# Mutating a minibinder against a DUF4440 domain-containing protein

The target is a DUF4440 domain-containing protein.

Target sequence: MKRLFLILAALSYSTIGDAQTKSDEDAVRALPRAFCEAWAKHDGHQLATIMAEDVDFVTVGGAWFHGRADFEKYHTRLLSGRFRDSTNTPLETIVRFLRPDEAVVHWSWTIERDKNPDGSPRPKRFGIMTMLAKKQNDIWLVAVAQNTNAGPGAPEADDIKLPIRLPKATPKP

Starting binder: MTEEQVIEVYREGKEDGVDDLQAAKYALRALAKSEGKSPSDEELKANAIEDLKSILKDSVAAVFAKL

All structures and binding effects described here are computed, not measured.

## Trial 1: Ala30→Tyr

According to the prediction, the Ala30→Tyr variant binds worse than the starting design, our initial reference. Ala30, in binder helix 2, rests against target Asp118. With tyrosine there, the complex cannot be modelled reliably, perhaps because the ring finds no room beside that target loop.

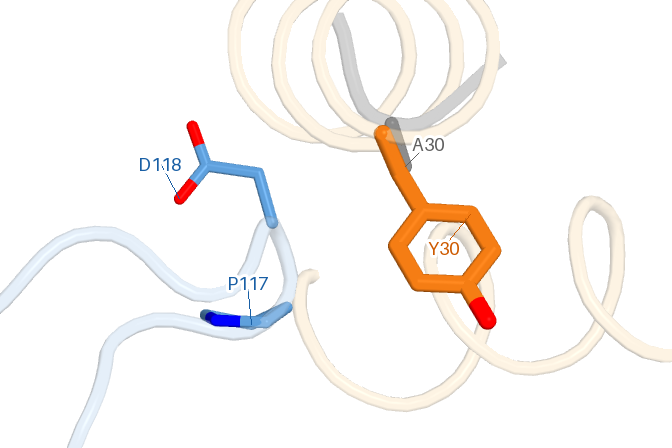
Ala30→Tyr near Pro117 and Asp118, with the old side chain gray, the new one orange and target residues blue. Throughout, dashed lines are the polar contacts of just the one model drawn; the text goes by what most predictions agree on, which may be fewer bonds.

## Trial 2: Glu8→Asp

Next to the reference, the Glu8→Asp variant is predicted to bind about equally well. Glu8, in helix 1, forms a salt bridge with target Arg77. Aspartate keeps the charge but is a methylene shorter and makes no lasting contact, so this bridge seems dispensable by itself. Glu8 stays.

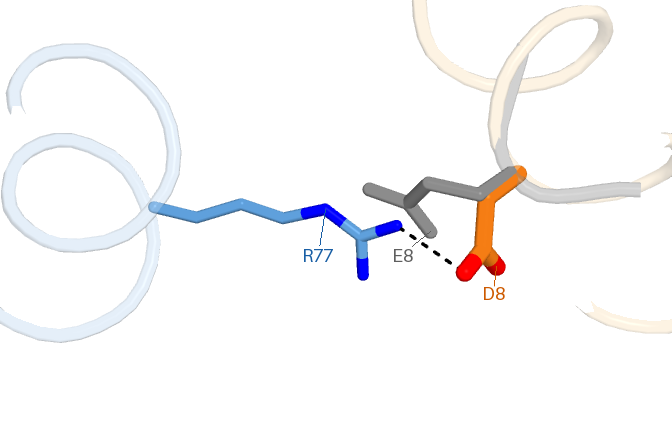
Glu8→Asp beside target Arg77.

## Trial 3: Ala30→Val

With Ala30→Val installed, the binder is expected to be far inferior. Alanine's contact with target Asp118 gives way to an uncertain placement of the binder. Valine is only modestly larger, which suggests a tight fit, and its β-branch also suits a helix less well.

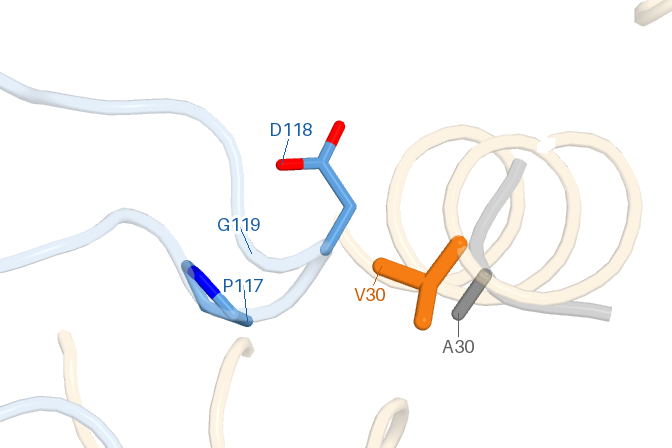
Ala30→Val laid onto the reference pose, near target Pro117, Asp118 and Gly119.

## Trial 4: Glu3→Lys/Val60→Tyr

With Glu3→Lys/Val60→Tyr, the binder's predicted affinity climbs. Neither position 3 in helix 1 nor position 60 in helix 4 touches the target persistently, before or after. The contacts therefore don't explain the gain, and we cannot assign it to either mutation. Both enter the reference.

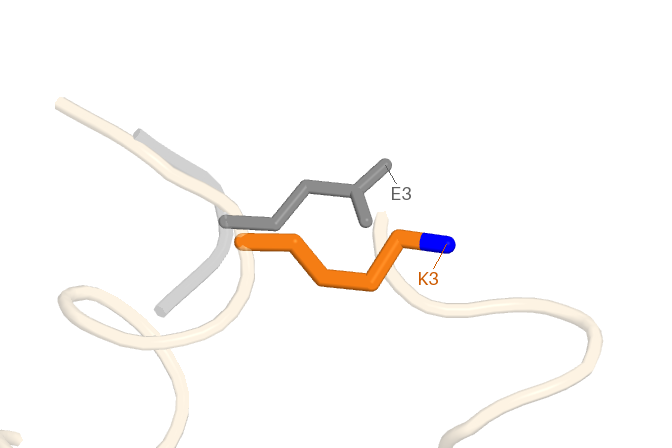
Glu3→Lys, with no target residue close enough to draw.

## Trial 5: Ile7→Val

In silico, Ile7→Val should leave affinity essentially unaltered. It trims a methyl group from a helix 1 side chain, and neither version engages the target. The reference keeps Ile7.

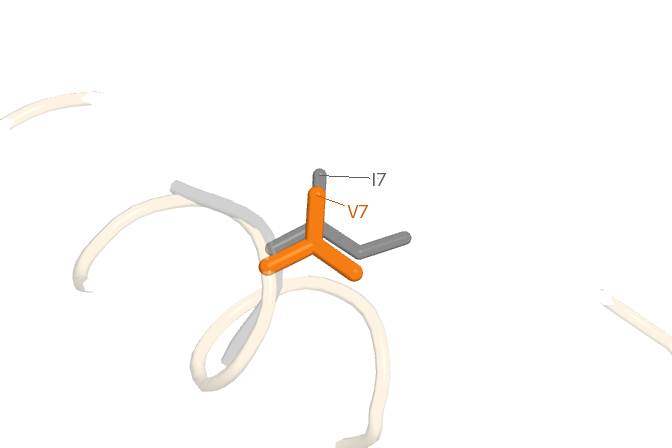
Ile7→Val, with no target residue in view.

## Trial 6: Glu15→His/Ala30→Phe

The modelled effect of Glu15→His/Ala30→Phe is strongly unfavorable. Glu15, in helix 1, lies against target Tyr74 and pairs with Arg77. Histidine keeps the Tyr74 contact and adds Ala63, but gives up the salt bridge. Phe30 only grazes target Asp118, while binder Glu12 gains packing against target Arg82. Bulk at position 30 is a plausible culprit given the earlier trials, although the mutations are not separated here.

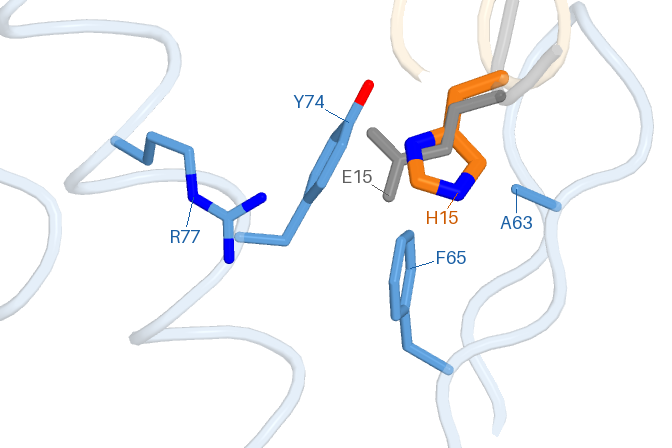
Glu15→His among target Ala63, Phe65, Tyr74 and Arg77.

## Trial 7: Ser40→Asp

The Ser40→Asp variant is predicted to bind better than the reference. This position lies in a binder loop, where neither serine nor aspartate holds a contact with the target. An effect on local structure or overall charge is conceivable, but the contacts offer no explanation. Asp40 joins Lys3 and Tyr60 in the reference.

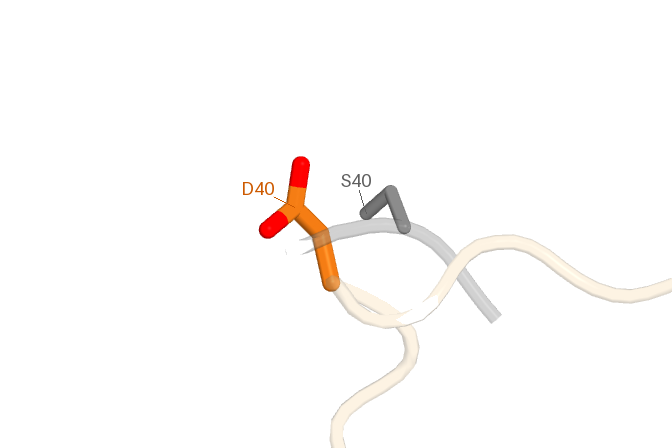
Ser40→Asp, with the old binder laid onto the new pose and no target residue nearby.

## Trial 8: Gly13→Trp

Next to the reference, the Gly13→Trp variant binds far worse in the prediction. Gly13, in helix 1, just brushes target Pro117, and with tryptophan no dependable binding mode emerges. Having no side chain probably lets the helix approach the target loop closely, whereas an indole would get in the way.

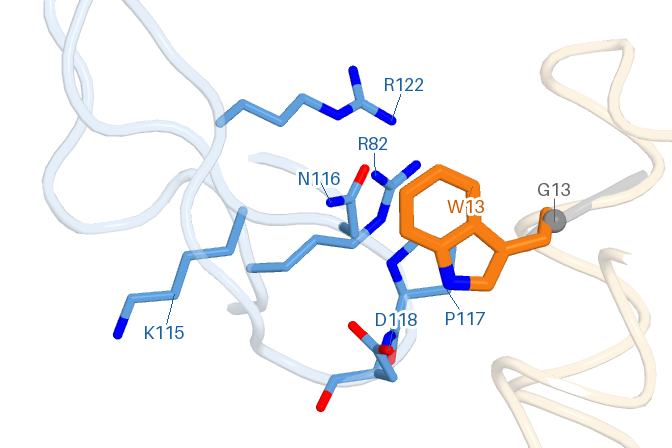
Gly13→Trp laid onto the reference pose, near target Arg82, Asn116, Pro117, Asp118 and Arg122.

## Trial 9: Glu15→His/Ala30→Lys

With Glu15→His/Ala30→Lys installed, we expect a much poorer binder. In the reference, Glu15 engages target Tyr74 and Arg77, and Ala30 now only skims Asp118. The variant's docking is too uncertain to read new contacts from. Lysine could in principle pair with Asp118, but nothing suggests that it helps, and its effect cannot be separated from the histidine's.

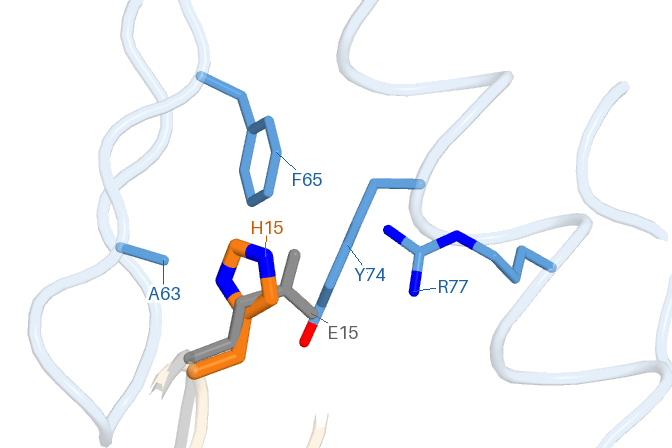
Glu15→His laid onto the reference pose, near target Ala63, Phe65, Tyr74 and Arg77.

## Trial 10: Val9→Ile

With Val9→Ile, computed affinity is preserved. Val9, in helix 1, makes a nonpolar contact with the ring of target Pro117, and isoleucine does the same. The extra methyl group apparently fits without adding anything, so Val9 remains.

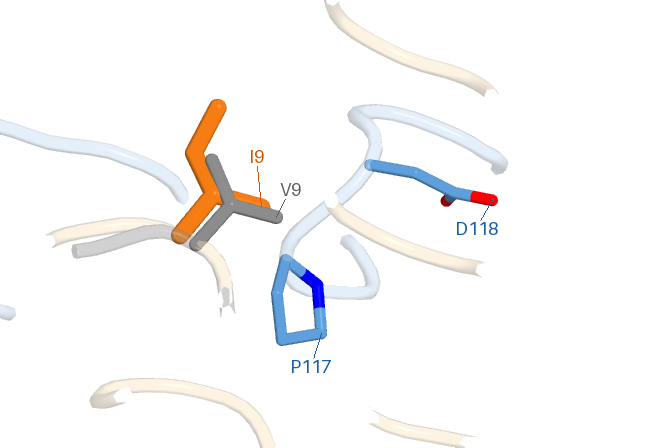
Val9→Ile beside target Pro117 and Asp118.

## Trial 11: Tyr26→Ile

In silico, Tyr26→Ile should lower affinity sharply. Tyr26, in helix 2, lies across target Asn116, Pro117 and Asp118 and hydrogen-bonds to Asn116. Isoleucine touches the same residues, but the hydrogen bond goes and the binder shifts.

Binder Glu8 and Glu15 lose their salt bridges to target Arg77, and Val9 leaves Pro117. In exchange, binder Glu12 and Asp16 pack against target Arg82, and Glu15 forms a main-chain hydrogen bond with target Gly61. Tyrosine's flat ring and polar tip seem to set the binder's position in a way that hydrophobic contact alone cannot.

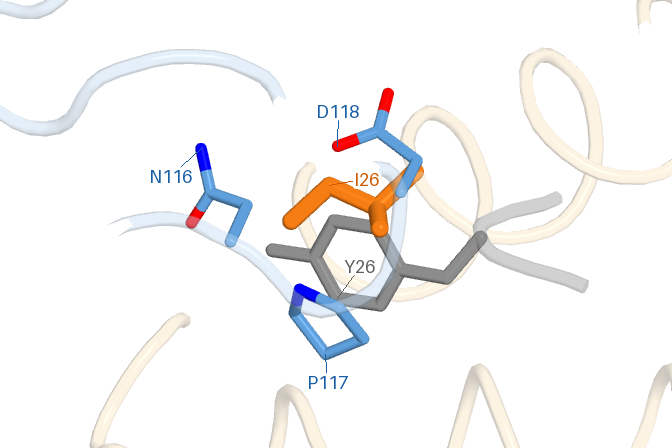
Tyr26→Ile against target Asn116, Pro117 and Asp118.

## Trial 12: Glu15→Val

The modelled effect of Glu15→Val is about neutral. Valine cannot make glutamate's salt bridge to target Arg77, but it keeps the contact with Tyr74. Charge at this position thus appears optional, at least while binder Glu8 is available to Arg77. The reference retains Glu15.

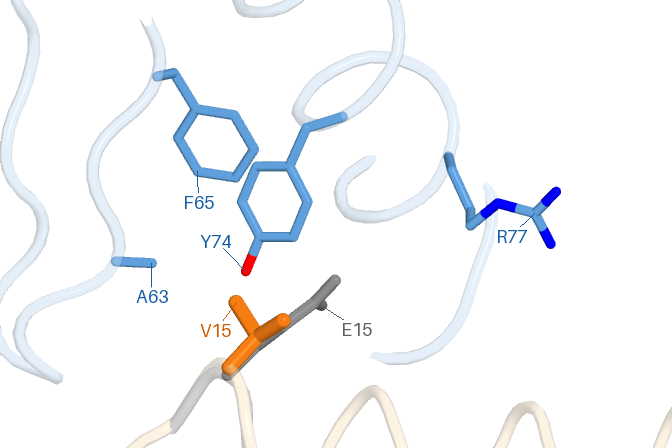
Glu15→Val among target Ala63, Phe65, Tyr74 and Arg77.

## Trial 13: Asp16→Asn

According to the prediction, the Asp16→Asn variant binds far worse than the reference. Asp16, in helix 1, forms salt bridges with target Arg82 and Arg122, while the asparagine variant has no well-defined pose. Because the amide is nearly the same size and shape as the carboxylate, the negative charge is very likely what these arginines require.

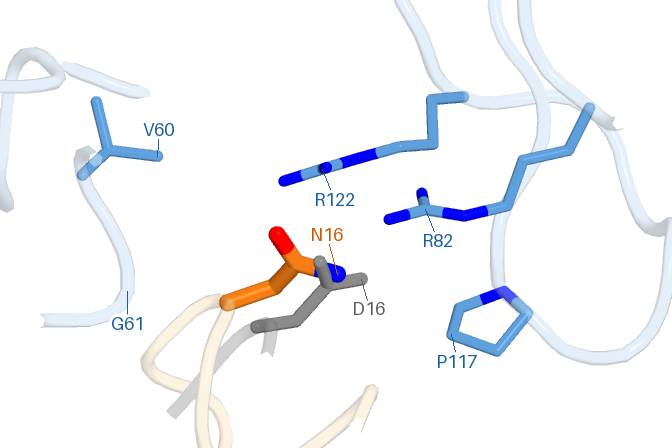
Asp16→Asn near target Gly61, Arg82, Pro117 and Arg122.

## Trial 14: Glu8→Ala/Glu15→Asn

Next to the reference, the Glu8→Ala/Glu15→Asn variant is expected to bind much more weakly. Both glutamates paired with target Arg77. Ala8 makes no sustained contact, and Asn15 touches target Ala63 instead of Tyr74. Each bridge was expendable alone, so Arg77 may need at least one acidic partner. Losing the Tyr74 contact, or asparagine's low helix propensity, could also contribute.

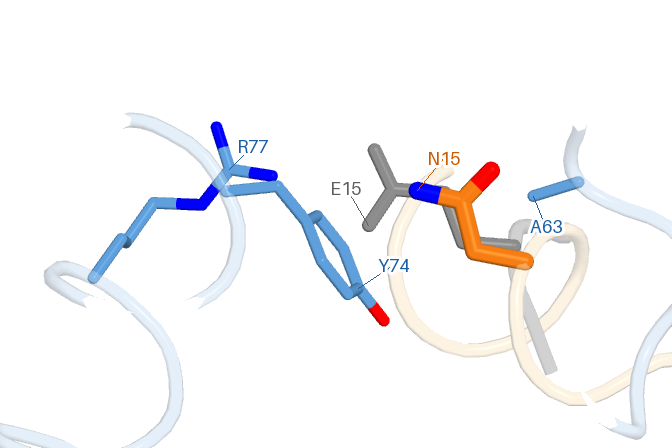
Glu15→Asn near target Ala63, Tyr74 and Arg77.

## Trial 15: Val9→Phe

With Val9→Phe installed, the binder is predicted to be far inferior. Valine sits against target Pro117, but the phenylalanine variant cannot be placed with confidence. Aromatic rings often stack well on proline, yet this site, which accepted isoleucine, probably lacks the space.

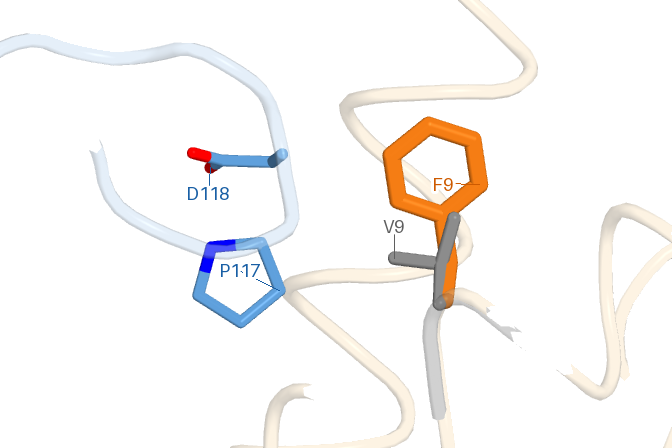
Val9→Phe laid onto the reference pose, beside target Pro117 and Asp118.

## Trial 16: Ala30→Leu

With Ala30→Leu, predicted affinity falls steeply. Alanine's light touch on target Asp118 is replaced by an unreliable docking. Leucine is a good helix former with no β-branch, so crowding is the simpler explanation across the position 30 variants, although the penalty does not scale with size.

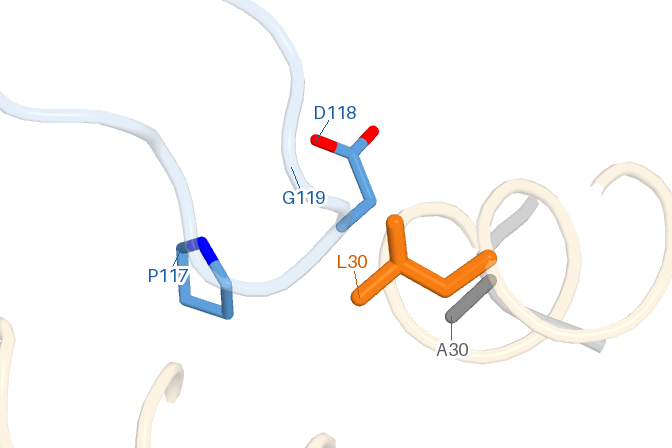
Ala30→Leu laid onto the reference pose, near target Pro117, Asp118 and Gly119.

## Trial 17: Glu12→Ser/Ala30→Ile

In silico, Glu12→Ser/Ala30→Ile should reduce affinity greatly. Glu12, in helix 1, pairs with target Arg82 and leans on Pro117, while Ala30 sits at the edge of Asp118. The variant yields no trustworthy complex. Serine lacks glutamate's charge and reach, but enlarging position 30 could account for the loss alone, so Glu12's importance remains open.

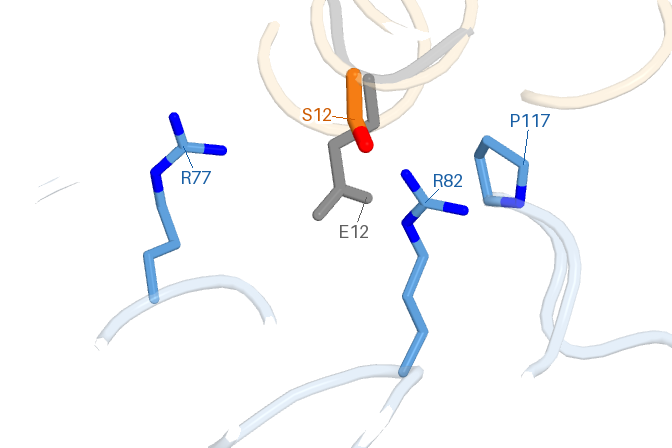
Glu12→Ser laid onto the reference pose, near target Arg77, Arg82 and Pro117.

## The final design

The best design carries Glu3→Lys/Ser40→Asp/Val60→Tyr. It is predicted to bind far better than the starting design, with a confidently modelled interface, even though none of these mutations makes a lasting target contact.

Final binder: MTKEQVIEVYREGKEDGVDDLQAAKYALRALAKSEGKSPDDEELKANAIEDLKSILKDSYAAVFAKL

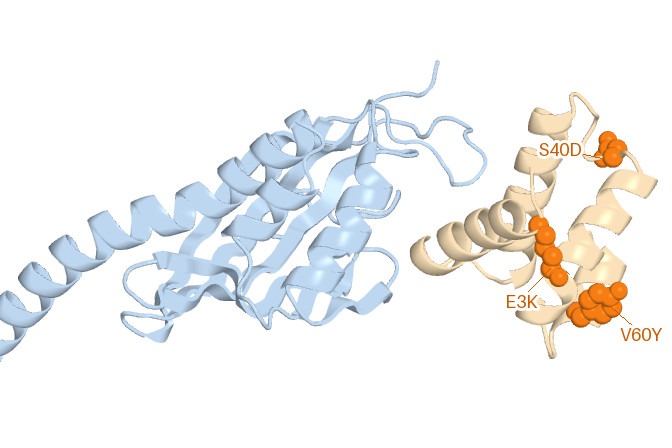
The final complex, with the target pale blue, the binder pale orange and the mutated side chains as orange spheres.

## What this target wants from a binder

The predictions favor an acidic helix 1 facing the target's arginines. The clearest requirement is a carboxylate at binder position 16, toward target Arg82 and Arg122. Glu12 also pairs with Arg82, though it was never tested alone. At least one of Glu8 and Glu15 is best kept for target Arg77, with position 15 also packing against Tyr74.

Around the target's Asn116–Asp118 loop, they favor a close fit: tyrosine at binder position 26 for packing and hydrogen bonding, valine or isoleucine at 9, glycine at 13 and alanine at 30. Binder Arg29, never varied, supplies a salt bridge to Asp118.

The changes to avoid are neutralizing Asp16, removing both acids near Arg77, swapping Tyr26 for an aliphatic residue, placing large rings at 9 or 13, and enlarging Ala30. Positions outside the interface are worth exploring, since the predicted gains all arise there.